Scientist: The target is a mammalian cell entry protein from the Mycobacterium simiae complex.

Target sequence: MVASASLGASGYMVWQHHTAVHNRQLAAEFTAAARQAVSALMSIDPDHAKESVQRMIDTSTGDQKNQLSVLSLLIVKKAEESKVGSNVTVEAVAVESLSENSGVVLVAVKTAPFGPDNAKPPPALFRLNVNMDREGGQLKMSKVDFLS

Starting minibinder: DLLEEFRESLKNGDVDAAQEVVAPILEDADDGDDEDDDVKEIIEIVAEYYPNGSVTRYHFNLFL

A model of the two together, with the target as the first chain:
């Protein structure tokens, strides 16, 4: 009786450790993907606007990708004509929920717009709720919800 | 009717067709002039079919 209970407890502890390691690895994967996707999405170089928008599309899927794809030429045109761009710094990332193939991630990101002073907006801090979905083995951003 | 064709392409999930239909209008849009009725309607249609995207909340505001 004691030996059987000890074997059951040991099996449960090994299973729990394996699950915890997998969940930590999964959370790290979503964190890194969200940081990369938000950085690509919100950064633009007006001298390389087509490349900037392509990176936005390449890190997106679903509604986010479709909206970017349809409106990409307008984004490129406005960036090239205004000479306004932005760099970003991701300040914080927190996974709100996750599964093997999807998750919701909170991202705090600060923008640093550059360009002609009369055309560029001021720096801003954004808090985003983003959906990350696995597409062909890669995590991509399918939805962006602006909390602030 | 270009806008009807655009809307039908989005309804069918054919993003490539939708992009091809409106690309000439979007390429000819005047810089900083969002008063073009066709461009405004295209933006509204896109927001209807893809409401969870970032473009109307961030990308256009960056340049306006």
């Amino acid at each position: 009786m004691v030996a059987s209970a000890s074997l059951g407890a040991s099996g449960y502890m090994v299973w729990q450790h394996h699950t915890a390691v997998h969940n930590r690895q999964l959370a790290a994967e979503f964190t890194a993907a969200a940081r990369q996707a938000v950085s690509a999405l919100m950064s633009i170089d007006p001298d390389h606007a087509k490349e900037s928008v392509q990176r936005m599309i390449d890190t997106s899927t679903g509604d986010q990708k479709n909206q970017l794809s349809v409106l990409s030429l307008l984004i490129v045109k406005k960036a090239e004509e205004s000479k306004v761009g932005s760099n970003v710094t991701v300040e914080a990332v927190a996974v709100e929920s996750l599964s093997e193939n999807s998750g919701v991630v909170l991202v705090a990101v600060k923008t640093a717009p550059f360009g002609p002073d009369n055309a560029k907006p001021p720096p801003a801090l954004f808090r985003l709720n983003v959906n990350m979905d696995r597409e062909g083995g890669q995590l991509k951003m399918s939805k962006v919800d602006f909390l602030s | 009717d270009l806008l009807e064709e655009f809307r039908e392409s989005l309804k069918n999930g054919d993003v490539d067709a939708a992009q091809e239909v409106v690309a000439p209008i979007l390429e000819d849009a005047d810089d900083g002039d969002d008063e073009d009725d066709d461009v405004k309607e295209i933006i509204e249609i896109v927001a209807e079919y893809y409401p969870n995207g970032s473009v109307t909340r961030y990308h256009f505001n960056l340049f306006l």

Colleague: All structures and binding outcomes here are computed predictions rather than measurements.

Scientist: What does F6N/R57V do to the binder?

Colleague: It is predicted to bind much worse. In the first helix, F6 rests on target V70, and in the fourth, R57 lies against target F146. Both replacements lose those contacts, probably because they are too short to cover these hydrophobic residues.

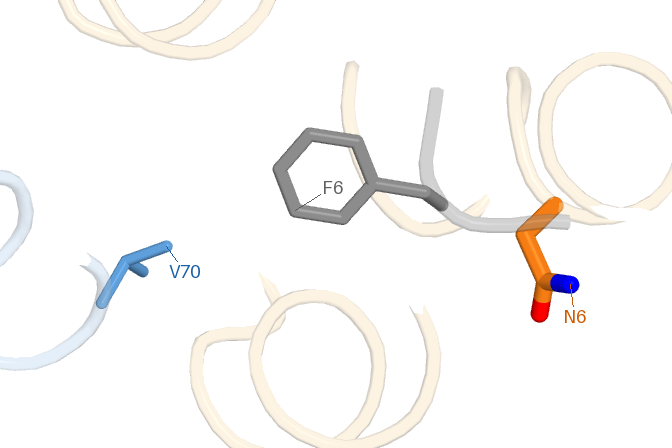
F6N beside target V70, with the old side chain gray, the new one orange and target residues blue. Throughout, dashed lines are the polar contacts of just the one model drawn; the text follows the consensus of the predictions, so the two can differ.

Scientist: And F6H/R57Q, at the same positions?

Colleague: That is expected to hurt. Histidine keeps a ring but only grazes target V70, and glutamine leaves target F146. Again both contacts suffer, so their effects cannot be separated. The starting design remains the incumbent.

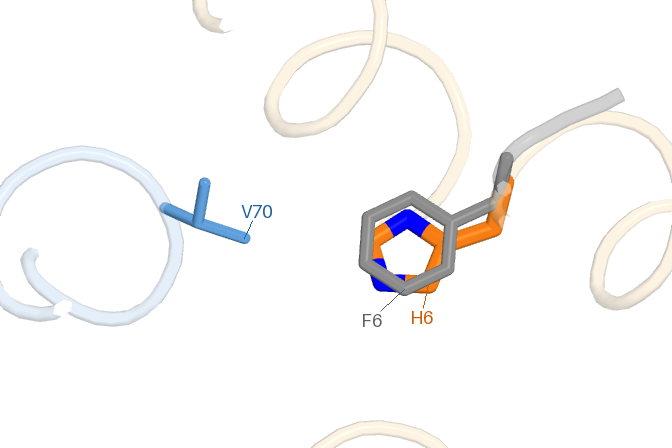
F6H beside target V70.

Scientist: How does P24D/S54D/N61R fare?

Colleague: It comes out ahead in the prediction and becomes the incumbent. Loop residue 54 trades hydrogen bonds with target Q64 and Q67 for one with the backbone of target F146, despite the like charge of target D145 nearby. R61 settles against target P121, which asparagine hardly reaches, while position 24 stays off the interface. The new contacts may help, but no mutation is isolated.

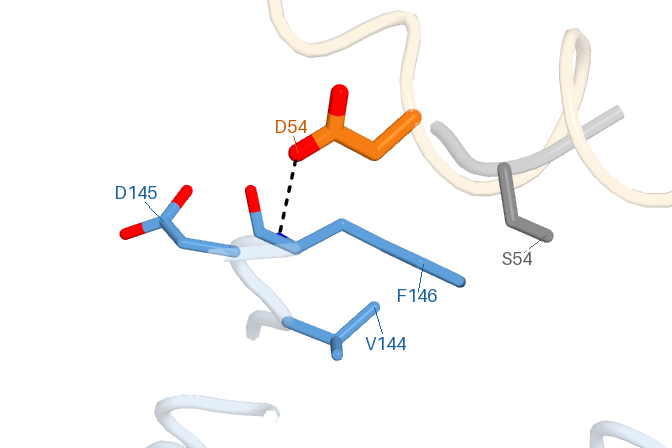
S54D near target V144, D145 and F146, with the old binder laid onto the new pose.

Scientist: What about adding I43F/H59F?

Colleague: This variant is predicted to bind better, so both mutations carry forward. In the third helix, F43 reaches target L71 and L74, where isoleucine has no lasting contact. In the fourth, F59 gives up histidine's hydrogen bond to the target's L41 backbone but nestles among L41, M56, L68 and I75. Nonpolar rings plausibly suit these greasy surfaces.

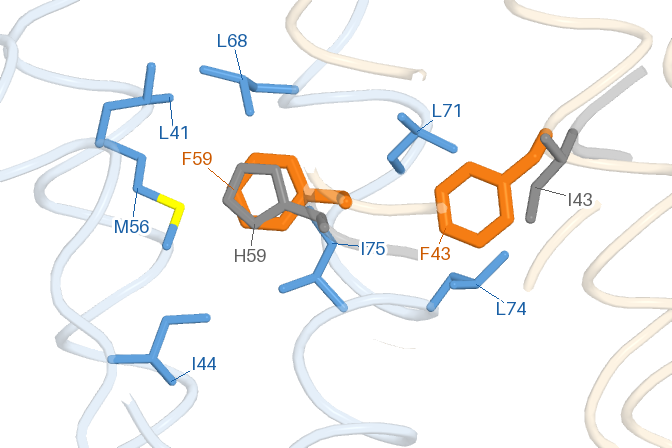
H59F and I43F among target L41, M56, L68, L71, L74 and I75.

Scientist: Does D54E/F63M change anything?

Colleague: It comes out about level in the prediction, and the incumbent stays. E54 reproduces aspartate's contacts with target V144, D145 and F146. At the binder's tip, M63 keeps target I75 and K78 and exchanges I44 and A79 for L74. Both swaps largely preserve the chemistry, which may explain the tie.

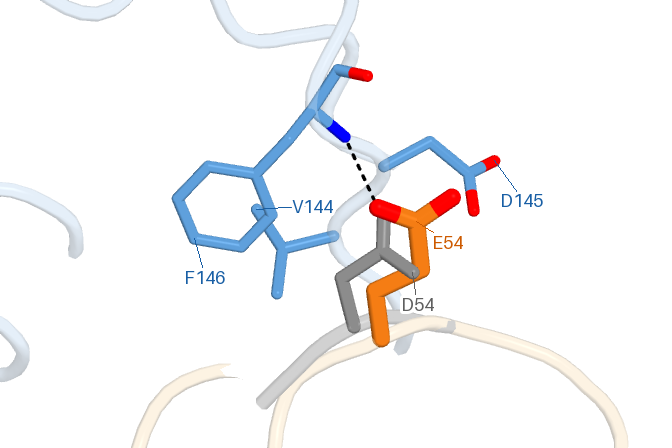
D54E beside target V144, D145 and F146.

Scientist: And D38S/Y50M?

Colleague: The pair is expected to help and joins the incumbent. In the loop, M50 keeps tyrosine's contacts with target N66 and Q67, leaves D63, reaches V70 and forms a backbone hydrogen bond to Q67. Binder N52 also gains hydrogen bonds to target Q67. A flexible side chain may let the loop seat better, though D38S, which has no stable target contact, could contribute.

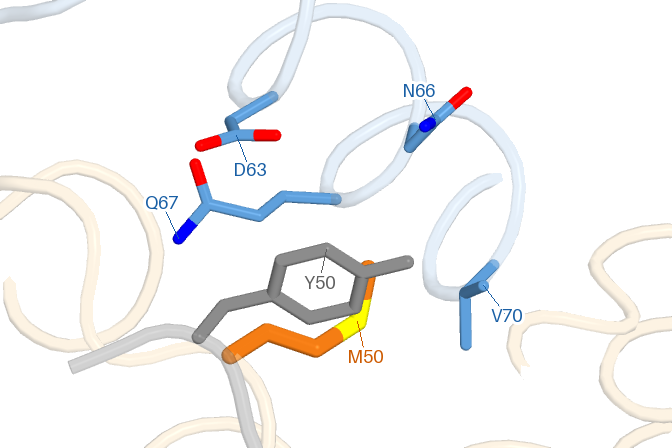
Y50M among target D63, N66, Q67 and V70.

Scientist: What happens with V22F/D36H?

Colleague: It falls far behind in the prediction. In the second helix, V22 only brushes the target. F22 presses on target L73 and L74, but binder L26 loses both, suggesting displacement. H36 also forfeits aspartate's salt bridge to target K78.

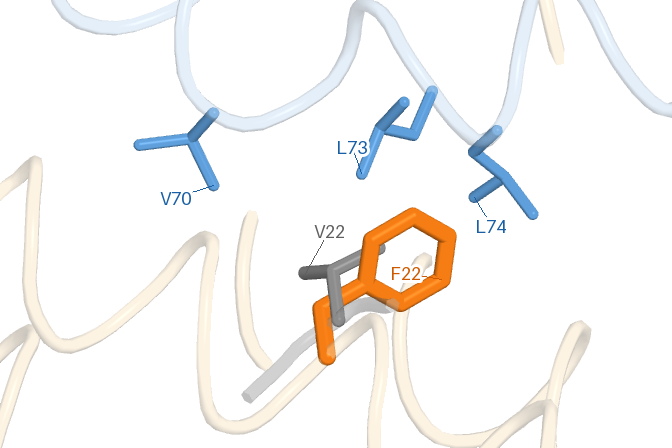
V22F near target V70, L73 and L74.

Scientist: How about F6T/V39F?

Colleague: Predicted binding is worse. T6 loses target V70, as does binder L10. In the third helix, F39 adds target K77 to valine's contacts with L74 and K78, but binder L26 loses K77. The larger ring may merely take over a neighbor's contact.

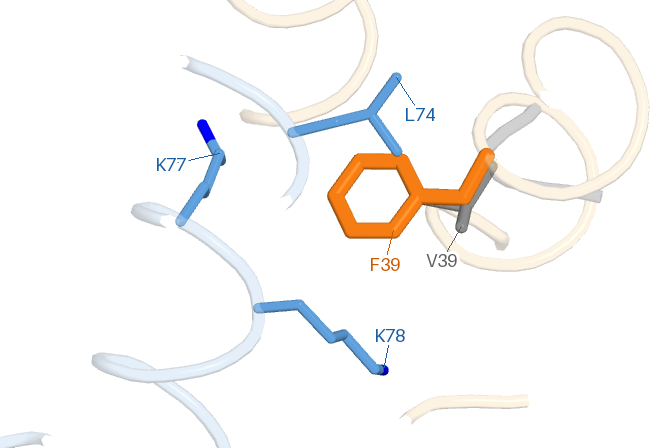
V39F against target L74, K77 and K78.

Scientist: And V22I/V55Y?

Colleague: That is expected to hurt badly. I22 gains contact with target V70. At the start of the fourth helix, V55 sits against target L41, Q67 and L68. Tyrosine leaves Q67, reaches Q64, V144 and F146, and hydrogen-bonds to L41's backbone. However, binder N52 and D54 each lose a hydrogen bond, so the added bulk may unseat the loop.

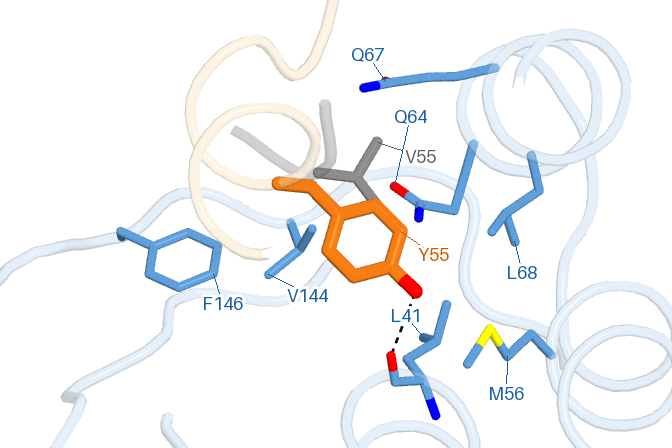
V55Y among target L41, Q64, Q67, L68, V144 and F146.

Scientist: Where does L26Q/V46I land?

Colleague: Behind the incumbent in the prediction. In the second helix, L26 spans target L73, L74 and K77, whereas polar glutamine keeps only L74. In the third, I46 adds target V70 to valine's contact with L71, apparently too little to compensate.

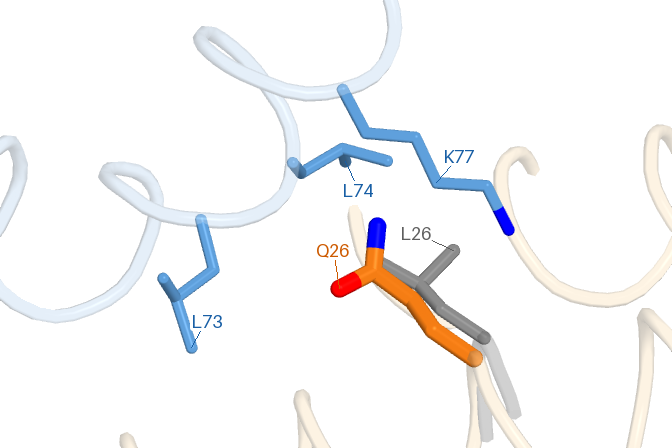
L26Q beside target L73, L74 and K77.

Scientist: What about L10Y/G53K?

Colleague: The variant is predicted to bind far worse. Y10, in the first helix, touches target V70 just as leucine does. Loop residue G53 skims target K143, V144 and D145, but lysine finds no stable partner, and binder M50 loses target N66, Q67 and V70. Glycine may permit a backbone shape the loop needs.

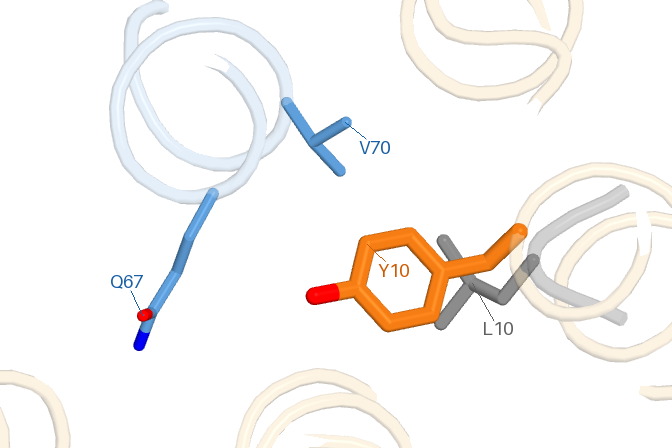
L10Y near target Q67 and V70.

Scientist: And L26I/F43A/L62M?

Colleague: Together they are expected to hurt. I26 keeps leucine's partners, but A43 cannot reach target L71 and L74. In the fourth helix, M62 only skirts target P121, on which leucine rests. Lost hydrophobic contact is the likely cost.

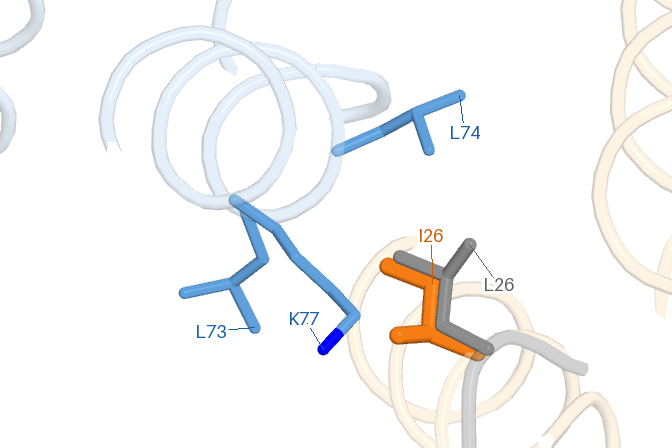
L26I beside target L73, L74 and K77.

Scientist: What does V46E/N52R do?

Colleague: It comes out well behind in the prediction. N52 hydrogen-bonds to target Q67 and the backbone of S142, and the longer arginine loses these links. E46 gains a bond to target Q67 but puts a charge against nonpolar L71. Either mutation could be costly.

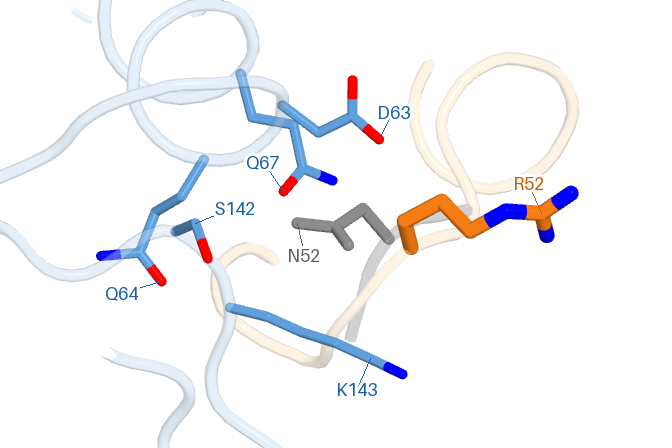
N52R near target D63, Q67, S142 and K143.

Scientist: How does D54E/L62D do?

Colleague: Much worse, by the prediction. D62 nearly loses target P121, and this time E54 drops the backbone hydrogen bond with target V144. Since D54E appears in an earlier tie, suspicion falls on the charge at 62, though that tie involves a different incumbent and partner mutation.

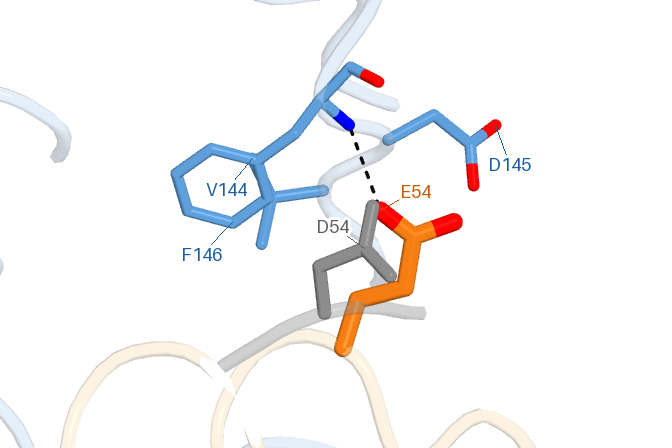
D54E near target V144, D145 and F146.

Scientist: And Q19Y/G53M?

Colleague: Expect it to hurt severely. In the second helix, Q19 hydrogen-bonds to the backbone of target S69, and tyrosine swaps that for contact with L73. M53 finds no lasting partner, while binder M50 and N52 lose hydrogen bonds to target Q67, again suggesting a disturbed loop.

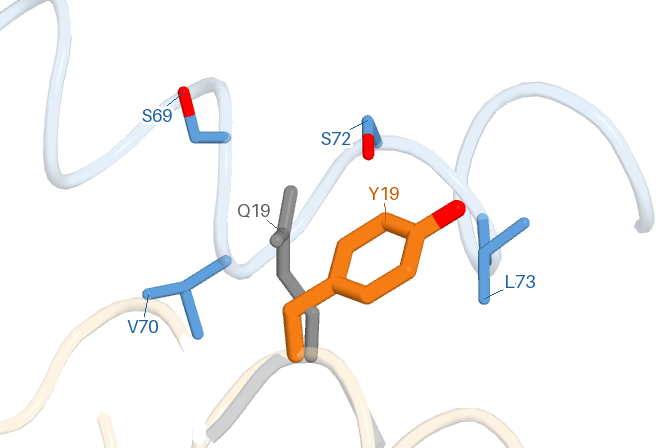
Q19Y near target S69 and L73.

Scientist: What about Q19N/G53R?

Colleague: It is predicted to bind worse. N19 retains the bond to target S69, though it no longer lies against that residue. R53 only grazes target Q67, and the same M50 and N52 bonds disappear. Every replacement of G53 coincides with M50 losing that link.

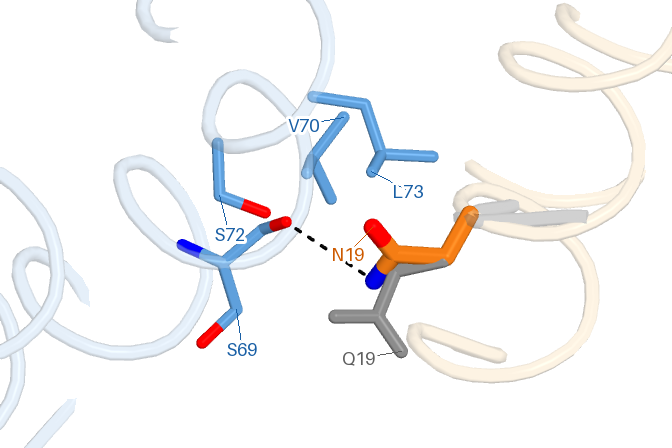
Q19N near target S69 and V70.

Scientist: How does V22W/D36W fare?

Colleague: The prediction puts it far behind. W22 hydrogen-bonds to the target's V70 backbone and covers L73 and L74, but binder L26 and M50 lose contacts. W36 abandons the salt bridge to target K78. As with V22F/D36H, crowding and lost charge pairing are both plausible causes.

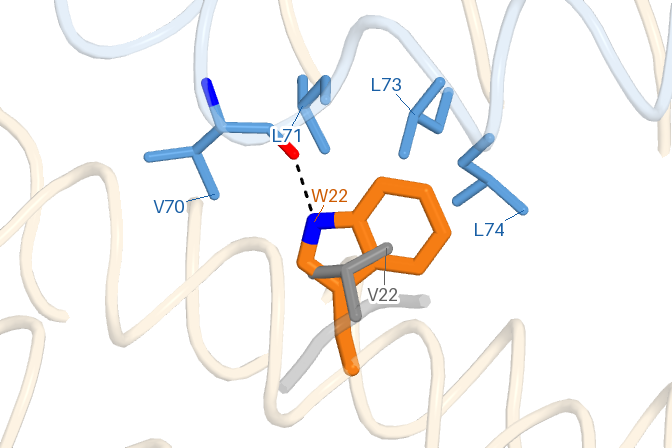
V22W beside target V70, L73 and L74.

Scientist: And V22K/V39W?

Colleague: This is expected to hurt greatly. K22 hydrogen-bonds to the backbone of target V70, and W39 adds target K77, while binder A18 loses V70. Those contacts do not explain so large a drop, although a charge beside a hydrophobic patch may be unfavorable.

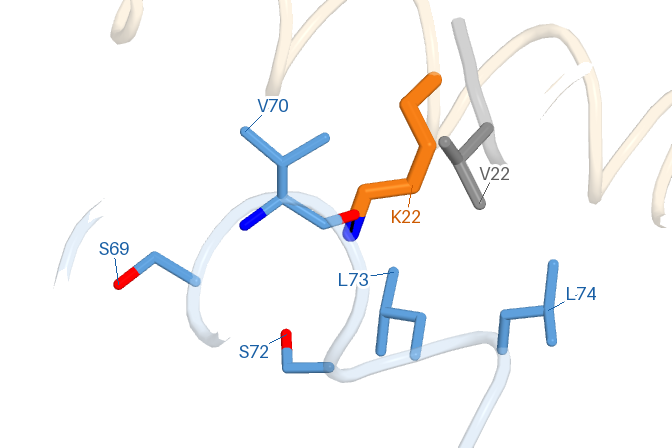
V22K near target V70, L73 and L74.

Scientist: Which design is best overall?

Colleague: The incumbent carrying P24D/D38S/I43F/Y50M/S54D/H59F/N61R. It is predicted to bind far better than the start, with a confidently modelled interface.

Final sequence: DLLEEFRESLKNGDVDAAQEVVADILEDADDGDDEDDSVKEIFEIVAEYMPNGDVTRYFFRLFL

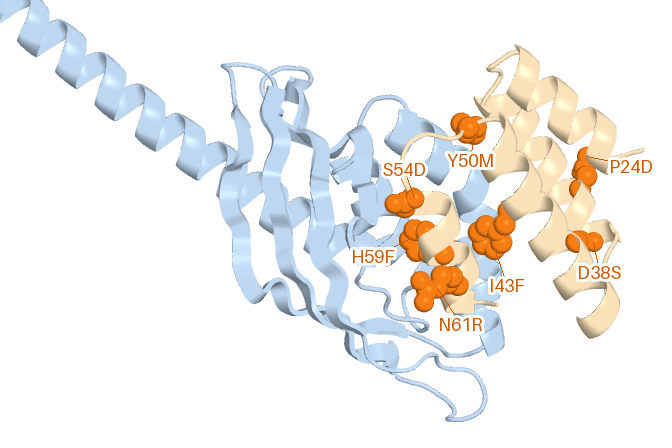
The final complex, with the target pale blue, the binder pale orange and side chains that differ from the start as orange spheres.

Scientist: So what does this target want from a binder?

Colleague: The predictions favor hydrophobic coverage of its helical face: binder F6 on target V70, F43 on L71 and L74, and leucine at 26 across L73, L74 and K77. They also favor binder F59 among target L41, M56, L68 and I75, and leucine at 62 on P121. Binder Y58 and F63 extend this coverage, though methionine at 63 appears tolerable.

In the binder's loop, they favor M50 and N52 bonding to target Q67, glycine at 53, and aspartate or possibly glutamate at 54 bonding to the backbone of target V144 and F146. At the edges, they favor keeping binder Q19's bond to target S69 and D36's salt bridge to target K78.

They argue against larger residues at binder positions 22, 39 and 55, and against small or polar replacements for the hydrophobic anchors. Because mutations always come in groups here, each preference is an inference, but new contacts repeatedly fail to pay when neighbors lose theirs.